Biochemist: The target is the bacterial small ribosomal subunit protein uS15: MSLTKEFKADVIKQFGASEKNTGKSEVQVALYTRRISDLTGHLQLHPKDKHSRRGLLMLVAKRKKMLNYVKNIDIDRYRKVIAELDLRK

The starting binder is this nanobody: QLQLVESGGGLVQAGGSLRLSCTASGSKFRMGWFRQGPGKEREFVAYINWISGRTYYADSVKGRFTISRDNAKNTLYLQMNSLKSEDTAVYYCAAKPLTSYGSADVWGKGTRVTVSS

Co-folded model of the target and the binder:
Amino acid sequence: MSLTKEFKADVIKQFGASEKNTGKSEVQVALYTRRISDLTGHLQLHPKDKHSRRGLLMLVAKRKKMLNYVKNIDIDRYRKVIAELDLRK
Amino acid sequence: QLQLVESGGGLVQAGGSLRLSCTASGSKFRMGWFRQGPGKEREFVAYINWISGRTYYADSVKGRFTISRDNAKNTLYLQMNSLKSEDTAVYYCAAKPLTSYGSADVWGKGTRVTVSS
């Protein structure tokens, strides 16, 4: 599923309010998280869609890399983005 | 500007089911359902993070109510099963705005649910 312009703009306001380049990383984490959630819901209805499953795995890997980047540069910002998105790990 | 419109309330017998809907105009990240019974304070029912899809429920409704969303329709749902008379209340859809500290939550007008014995 594609993300709307309005949704992307709101994510930038929420996670990119800081003028530093690290706000861009949190924005990307949030966008990945929404796409992961949307694909997860899609695959519950269409479990045989192997193309979407592969895409989900790629998004999870990309989000993990971005989260590790945020963790390495500022642990407090990492903890904040995890809390804002209600991520388990 | 975020606006919330609830629907789906009505009269239902105990043990029955209803599905409430909340249509949102605009983006939101933290949305939930609250309810206020006659002479009672407003209480939390269910919550969903619109970005992650994570859900949380009050103990009193866990296992009976399910919160979900339809991103294409910008609609939040509350599926209420095994309804009890204690579930009688006005149900409100609420969302936390995208502003910083001190911002008021956005609330719908509410939809009335009456559970008869």

Structural biologist: Every structure and outcome we discuss is computed, and none comes from a measurement.

Biochemist: Numbering straight along each chain, and taking the starting nanobody as the reference, what does N49D in its CDR2 loop do?

Structural biologist: It is predicted to weaken binding greatly. The binder's Asn49 hydrogen-bonds to the target's Asp86 and Glu84 backbone, and rests against Leu85 and Asp86. Aspartate has nearly the same shape, but it cannot donate those bonds and brings negative charge beside Asp86. That is the likely cause, though the variant has no reliable pose to confirm it.

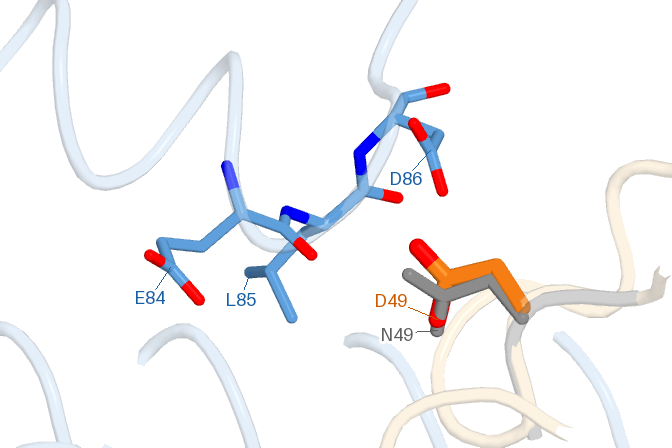
N49D is overlaid on the reference pose near target Glu84, Leu85 and Asp86, with the old side chain gray, the new one orange and target residues blue. The close-ups each come from a single predicted structure, whose polar contacts are dashed; the description keeps to bonds found in a majority of the models.

Biochemist: What about Y47R, I51Q and R54N together?

Structural biologist: That variant is far inferior by the score. In the reference, the binder's Tyr47 hydrogen-bonds to target Asp86, and its Arg54 lies against the same residue. Binder Ile51 nestles among the target's Phe7, Phe15, Ala30, Thr33, Arg34 and Leu85. A polar glutamine seems ill suited to that largely hydrophobic pocket, but with three substitutions and an uncertain pose, none can be singled out.

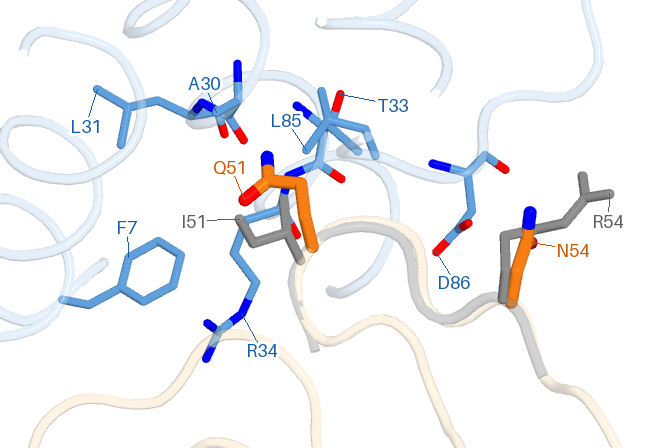
I51Q and R54N are overlaid on the reference pose, with target residues including Phe7, Arg34, Leu85 and Asp86.

Biochemist: And R54E alone?

Structural biologist: It is predicted to bind much worse. The binder's Arg54 sits near target Arg88, so reversing its charge might look attractive, but it also touches target Asp86. The glutamate variant cannot be placed with confidence, and I suspect repulsion from Asp86 outweighs any attraction to Arg88.

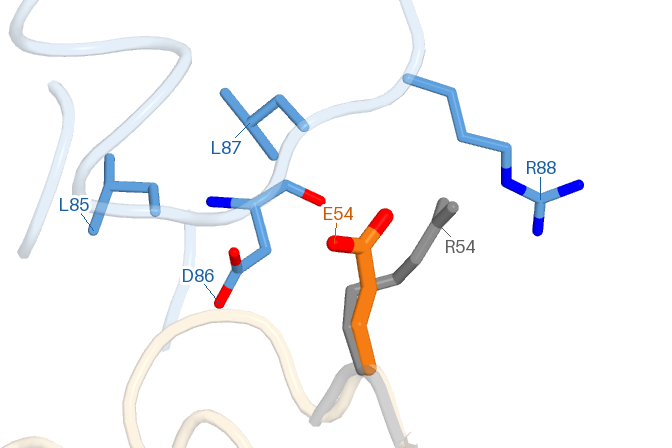
R54E is shown on the reference pose beside target Asp86, Leu87 and Arg88.

Biochemist: How does S52R fare?

Structural biologist: By the score, it is greatly inferior. The binder's small Ser52 forms a hydrogen bond with the backbone of target Leu85. Such a close approach to the main chain probably leaves little room for arginine, although the new contacts cannot be assigned.

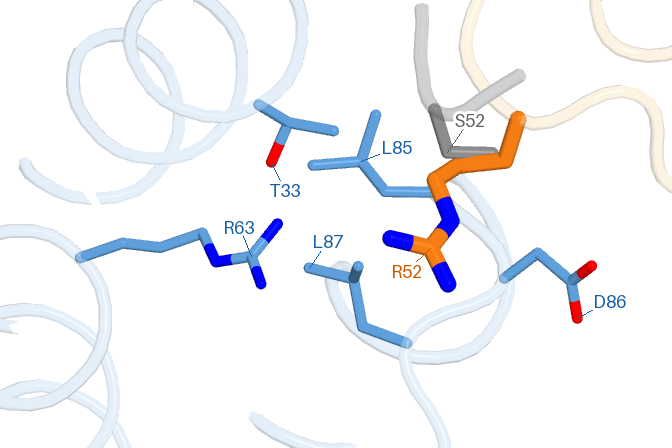
S52R is shown with target Thr33, Arg63 and Leu85.

Biochemist: What happens with W50D, in the same loop?

Structural biologist: Predicted binding weakens sharply, and no dependable pose emerges. The binder's Trp50 only grazes target Arg34, so its contacts do not explain a loss this large. The tryptophan may help shape the loop that presents its neighbours, Asn49 and Ile51.

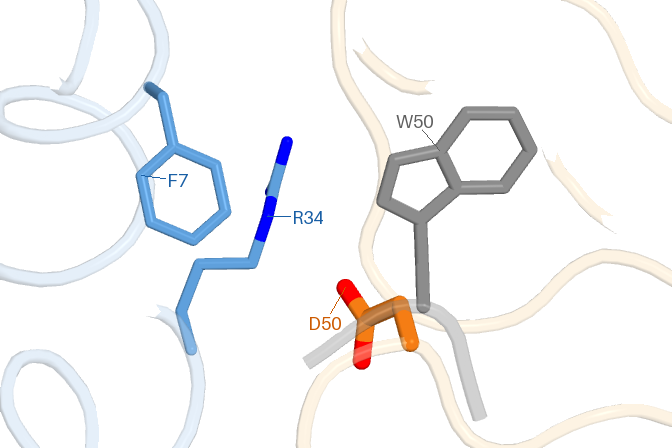
W50D is laid onto the reference pose near target Phe7 and Arg34.

Biochemist: Suppose Y47F, N49F and L98M are combined.

Structural biologist: The combination is predicted to bind far worse. The phenylalanines remove the groups through which binder Tyr47 and Asn49 hydrogen-bond to target Asp86. Methionine replaces Leu98, a CDR3 residue lying against the target's Asp10 and Gln14. Losing the polar bonds is a plausible cause, but the pose is unresolved and this variant does not separate the effects.

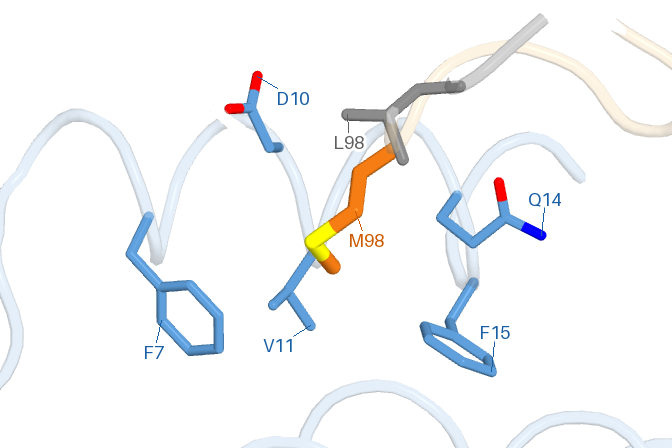
L98M is overlaid on the reference pose near target Phe7, Asp10, Val11 and Gln14.

Biochemist: Back at binder position 54, what does R54Q give?

Structural biologist: The score is essentially unchanged, so the reference stays. Gln54 still leans on target Asp86, without putting a like charge near Arg88. The pose shifts, and binder Trp50 settles against target Arg34 while binder Arg69 moves away from that positive charge. In exchange, the binder's Asn49 and Ser52 lose their contacts with target Leu85. These changes may cancel, and position 54 apparently does not require a positive charge.

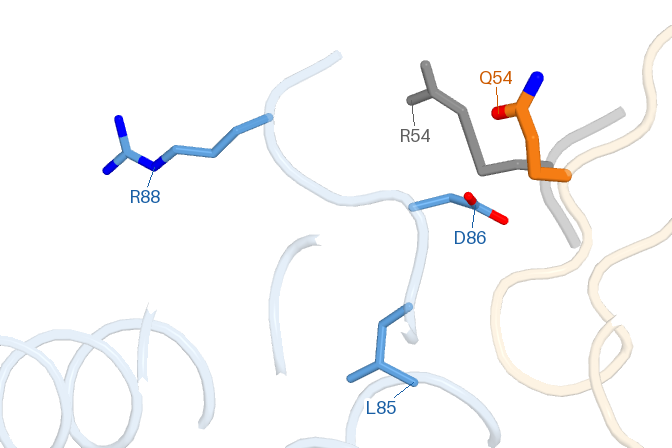
R54Q is shown with target Leu85, Asp86 and Arg88.

Biochemist: And R54D?

Structural biologist: That is predicted to weaken binding severely, leaving no trustworthy pose. As with glutamate, a carboxylate replaces the arginine lying against target Asp86. Since neutral glutamine is tolerated and neither acid is, negative charge looks like the problem.

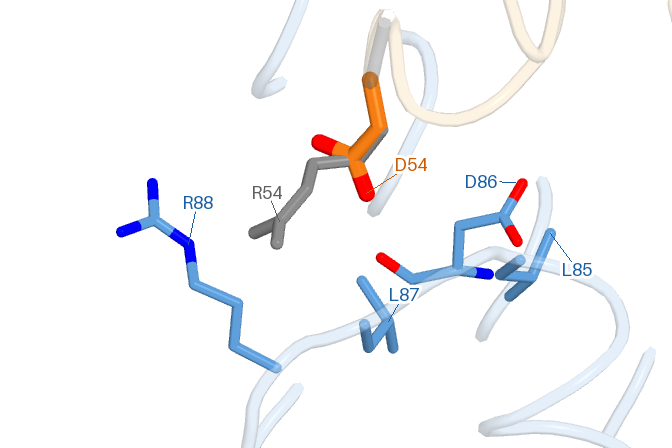
R54D is laid onto the reference pose beside target Asp86, Leu87 and Arg88.

Biochemist: What is the effect of S52P?

Structural biologist: The variant scores as far inferior. Proline has no hydroxyl to continue the serine's bond to the target's Leu85 backbone, and its ring restricts the shape of the binder loop. Either could matter, and the modelled complex is too uncertain to distinguish them.

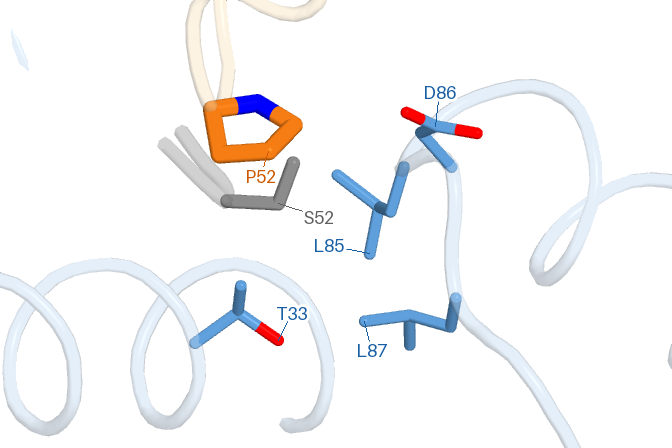
S52P is shown with target Thr33, Leu85, Asp86 and Leu87.

Biochemist: How about N49S?

Structural biologist: Binding is predicted to be much worse, with no settled placement. Serine can form hydrogen bonds, but it is shorter than asparagine and probably cannot bridge the target's Glu84 backbone and Asp86 as the amide does. Polarity alone seems insufficient here.

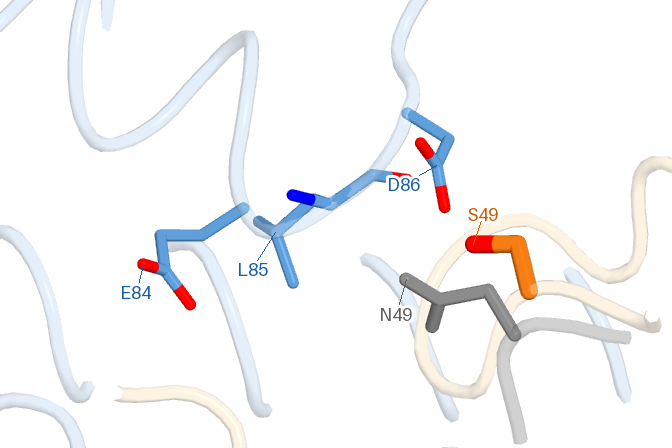
N49S is overlaid on the reference pose by target Glu84, Leu85 and Asp86.

Biochemist: What does S52G do?

Structural biologist: It too is predicted to weaken binding greatly, and its pose is uncertain. Glycine cannot be too bulky, so crowding cannot explain every result at this position. Like arginine and proline, it lacks the serine hydroxyl, which suggests that the bond to the target's Leu85 backbone matters. It may also loosen the loop.

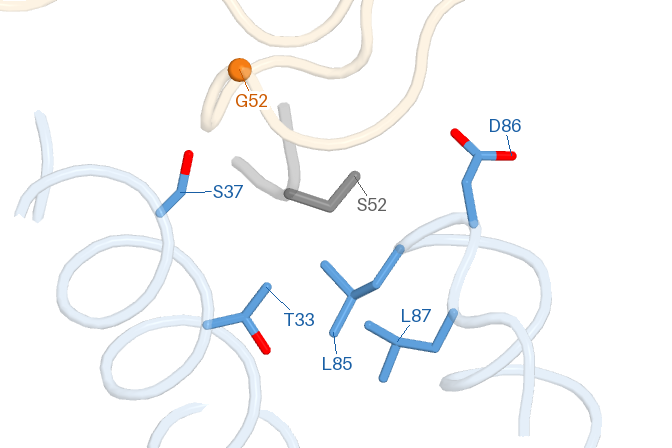
S52G is shown on the reference pose with target Thr33, Ser37 and Leu85.

Biochemist: Over in CDR1, what about F29L?

Structural biologist: This variant is predicted to bind far better and becomes the reference. The binder's Phe29 rests against target Gln14, whereas Leu29 only brushes target Glu84. Next door, however, binder Arg30 gains a salt bridge to target Asp86. I infer an indirect benefit, in which the smaller side chain lets the loop settle so that Arg30 reaches the acid.

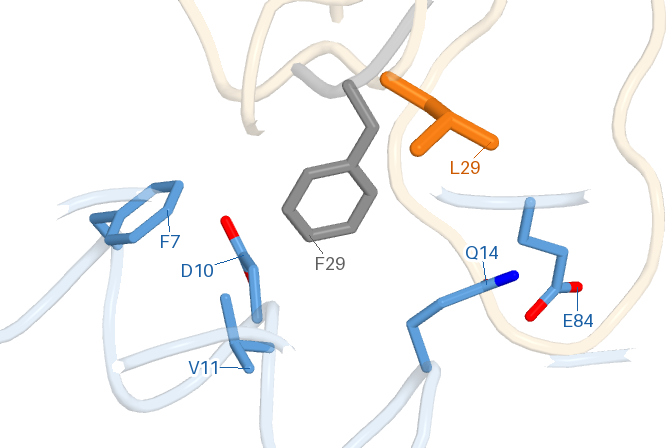
F29L is shown with target Phe7, Gln14 and Glu84.

Biochemist: With Leu29 carried forward, how does S100H in CDR3 compare?

Structural biologist: It scores about level and is not kept. The binder's Ser100 uses its backbone to hydrogen-bond to target Gln14, while His100 makes only glancing contact with target Lys13 and Gln14. That bond seems dispensable, or else its loss is offset.

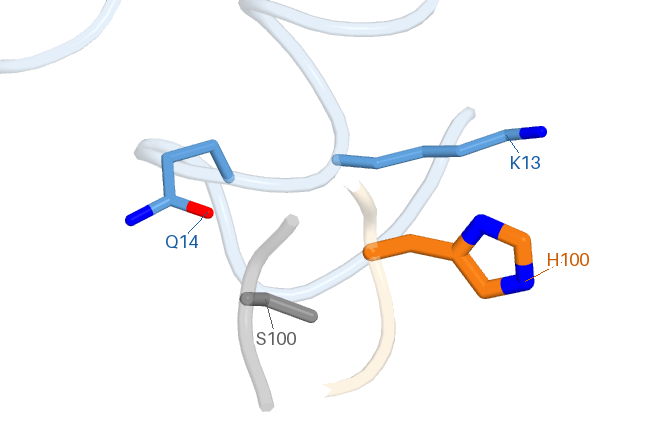
S100H is shown beside target Lys13 and Gln14.

Biochemist: What comes of S52T, R54Y and Y101V together?

Structural biologist: They are predicted to weaken binding drastically, and no credible pose results. In the current reference, binder Ser52 bonds to the target's Leu85 backbone and, through its own backbone, to target Ser37. Binder Arg54 lies against target Asp86 and bonds to its backbone, while binder Tyr101 skims target Lys13 and Gln14. Threonine's extra methyl or the new tyrosine ring could disturb the CDR2 bonds, but the responsible substitution is not isolated.

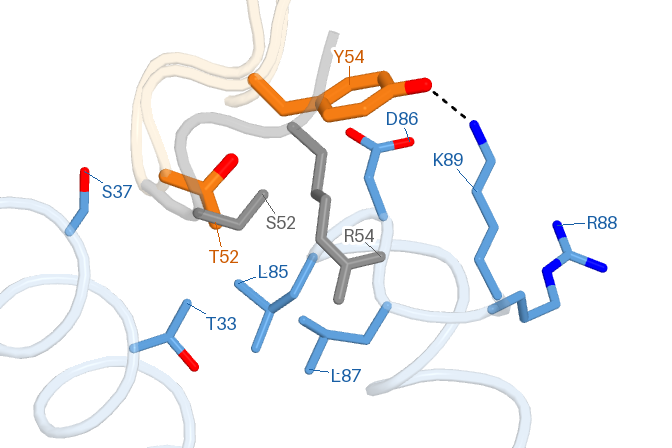
S52T and R54Y are shown with target residues including Ser37, Leu85, Asp86 and Arg88.

Biochemist: And N49F by itself?

Structural biologist: It is far inferior by the score, with no reliable placement. A bulky ring cannot supply the asparagine's hydrogen bonds to the target's Glu84 backbone and Asp86. Together with the aspartate and serine results, this suggests a site that needs both the amide's reach and its ability to donate bonds.

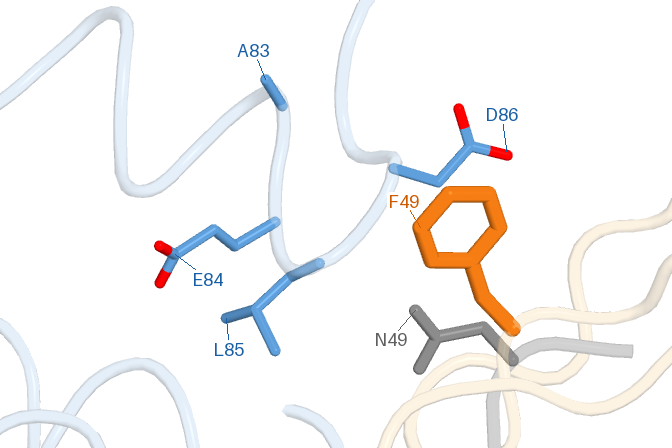
N49F is shown with target Ala83, Glu84, Leu85 and Asp86.

Biochemist: How does the variant with Y56R, S100Q and Y101R fare?

Structural biologist: It is predicted to strengthen binding, and all three substitutions enter the reference. Where binder Tyr101 hardly meets the target, Arg101 lies along target Gln14, bonds to its backbone and forms a salt bridge with Glu84, despite the target's positive Lys80 nearby. Binder Arg56 gives up the tyrosine's contact with target Asp86, and binder Gln100 just brushes Gln14, losing the backbone bond. The binder's Arg54 also gains contact with target Leu87. Arg101 has the most persuasive new contacts, but the credit belongs to the set.

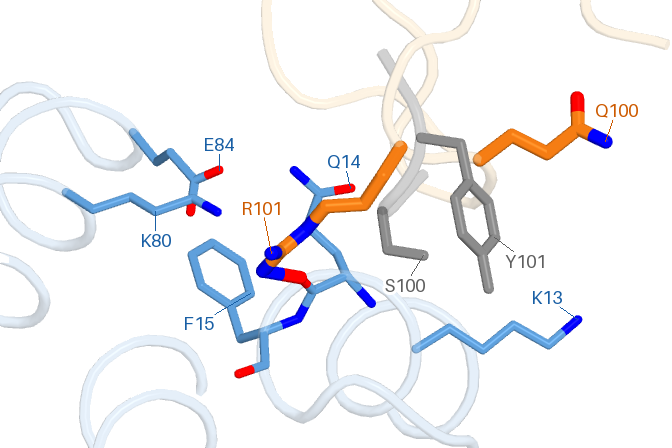
Y101R and S100Q are shown with target Gln14, Lys80 and Glu84.

Biochemist: What does R54K change?

Structural biologist: Predicted binding stays about the same, and arginine is retained. Lysine still rests against target Asp86 but loses the bond to its backbone and the contact with Leu87. It also avoids the arginine's closeness to the target's positive Arg63, which may compensate.

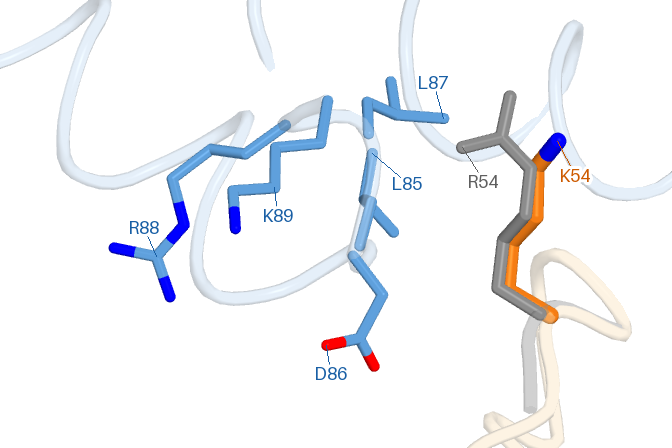
R54K is shown beside target Asp86, Leu87 and Arg88.

Biochemist: And K28T, in CDR1?

Structural biologist: That variant is superior by the score and becomes the reference. Binder Lys28 has no consistent contact with the target, and Thr28 only grazes target Phe7. Elsewhere, the binder's Ser27 and Trp50 both come to rest against Phe7, and the Trp50 backbone gains a hydrogen bond to target Arg34, while binder Arg54 loses contact with target Leu87. The shorter, branched threonine may help by adjusting how the loops sit.

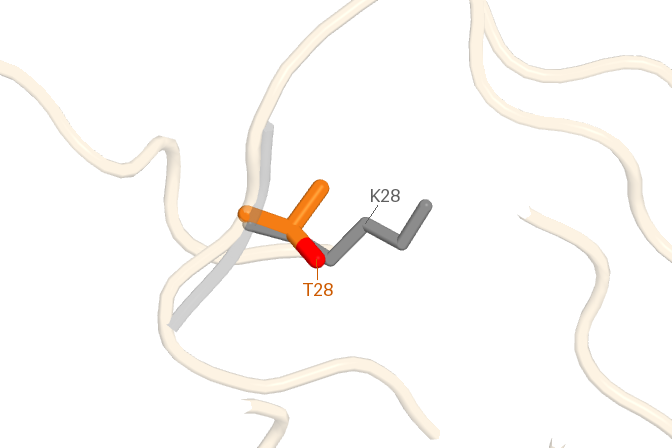
K28T is shown in close-up, with no target residue near enough to be drawn.

Biochemist: Which design ranks highest overall?

Structural biologist: The one carrying K28T, F29L, Y56R, S100Q and Y101R. It has a confidently modelled interface and is predicted to bind far better than the start. Its sequence is: QLQLVESGGGLVQAGGSLRLSCTASGSTLRMGWFRQGPGKEREFVAYINWISGRTRYADSVKGRFTISRDNAKNTLYLQMNSLKSEDTAVYYCAAKPLTQRGSADVWGKGTRVTVSS

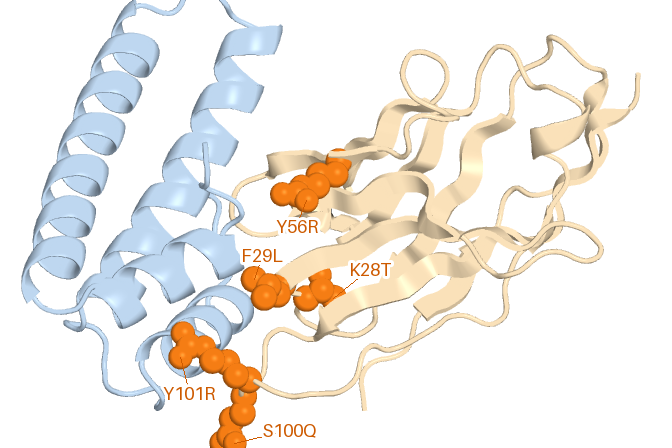
The whole final complex is shown with the target pale blue, the binder pale orange and the side chains that differ from the start as orange spheres.

Biochemist: So what does this target want from a binder?

Structural biologist: The predictions favor hydrophobic side chains against its helices, surrounded by well-placed polar groups. Binder Ile51 fills the pocket formed by the target's Phe7, Val11, Phe15, Thr33, Arg34 and Leu85, and binder Trp50 and Leu98 also cover Phe7. Along those helices, binder Ser27 bonds to target Asp10, and binder Arg69 and Asn71 engage target Asp38.

The target's acidic stretch from Glu84 to Asp86 appears to want hydrogen-bond donors and positive charge, which the binder supplies through Tyr47, Asn49, Ser52, Arg30 and Arg101. Threonine at binder position 28 and leucine at 29 are favored too, probably for how they position other residues. Position 54 tolerates arginine, lysine or glutamine, and position 100 also allows some variety.

The predictions argue against acids at binder positions 49, 50 and 54, and against replacing Asn49 or Ser52, where even a smaller side chain carries a large predicted cost in binding.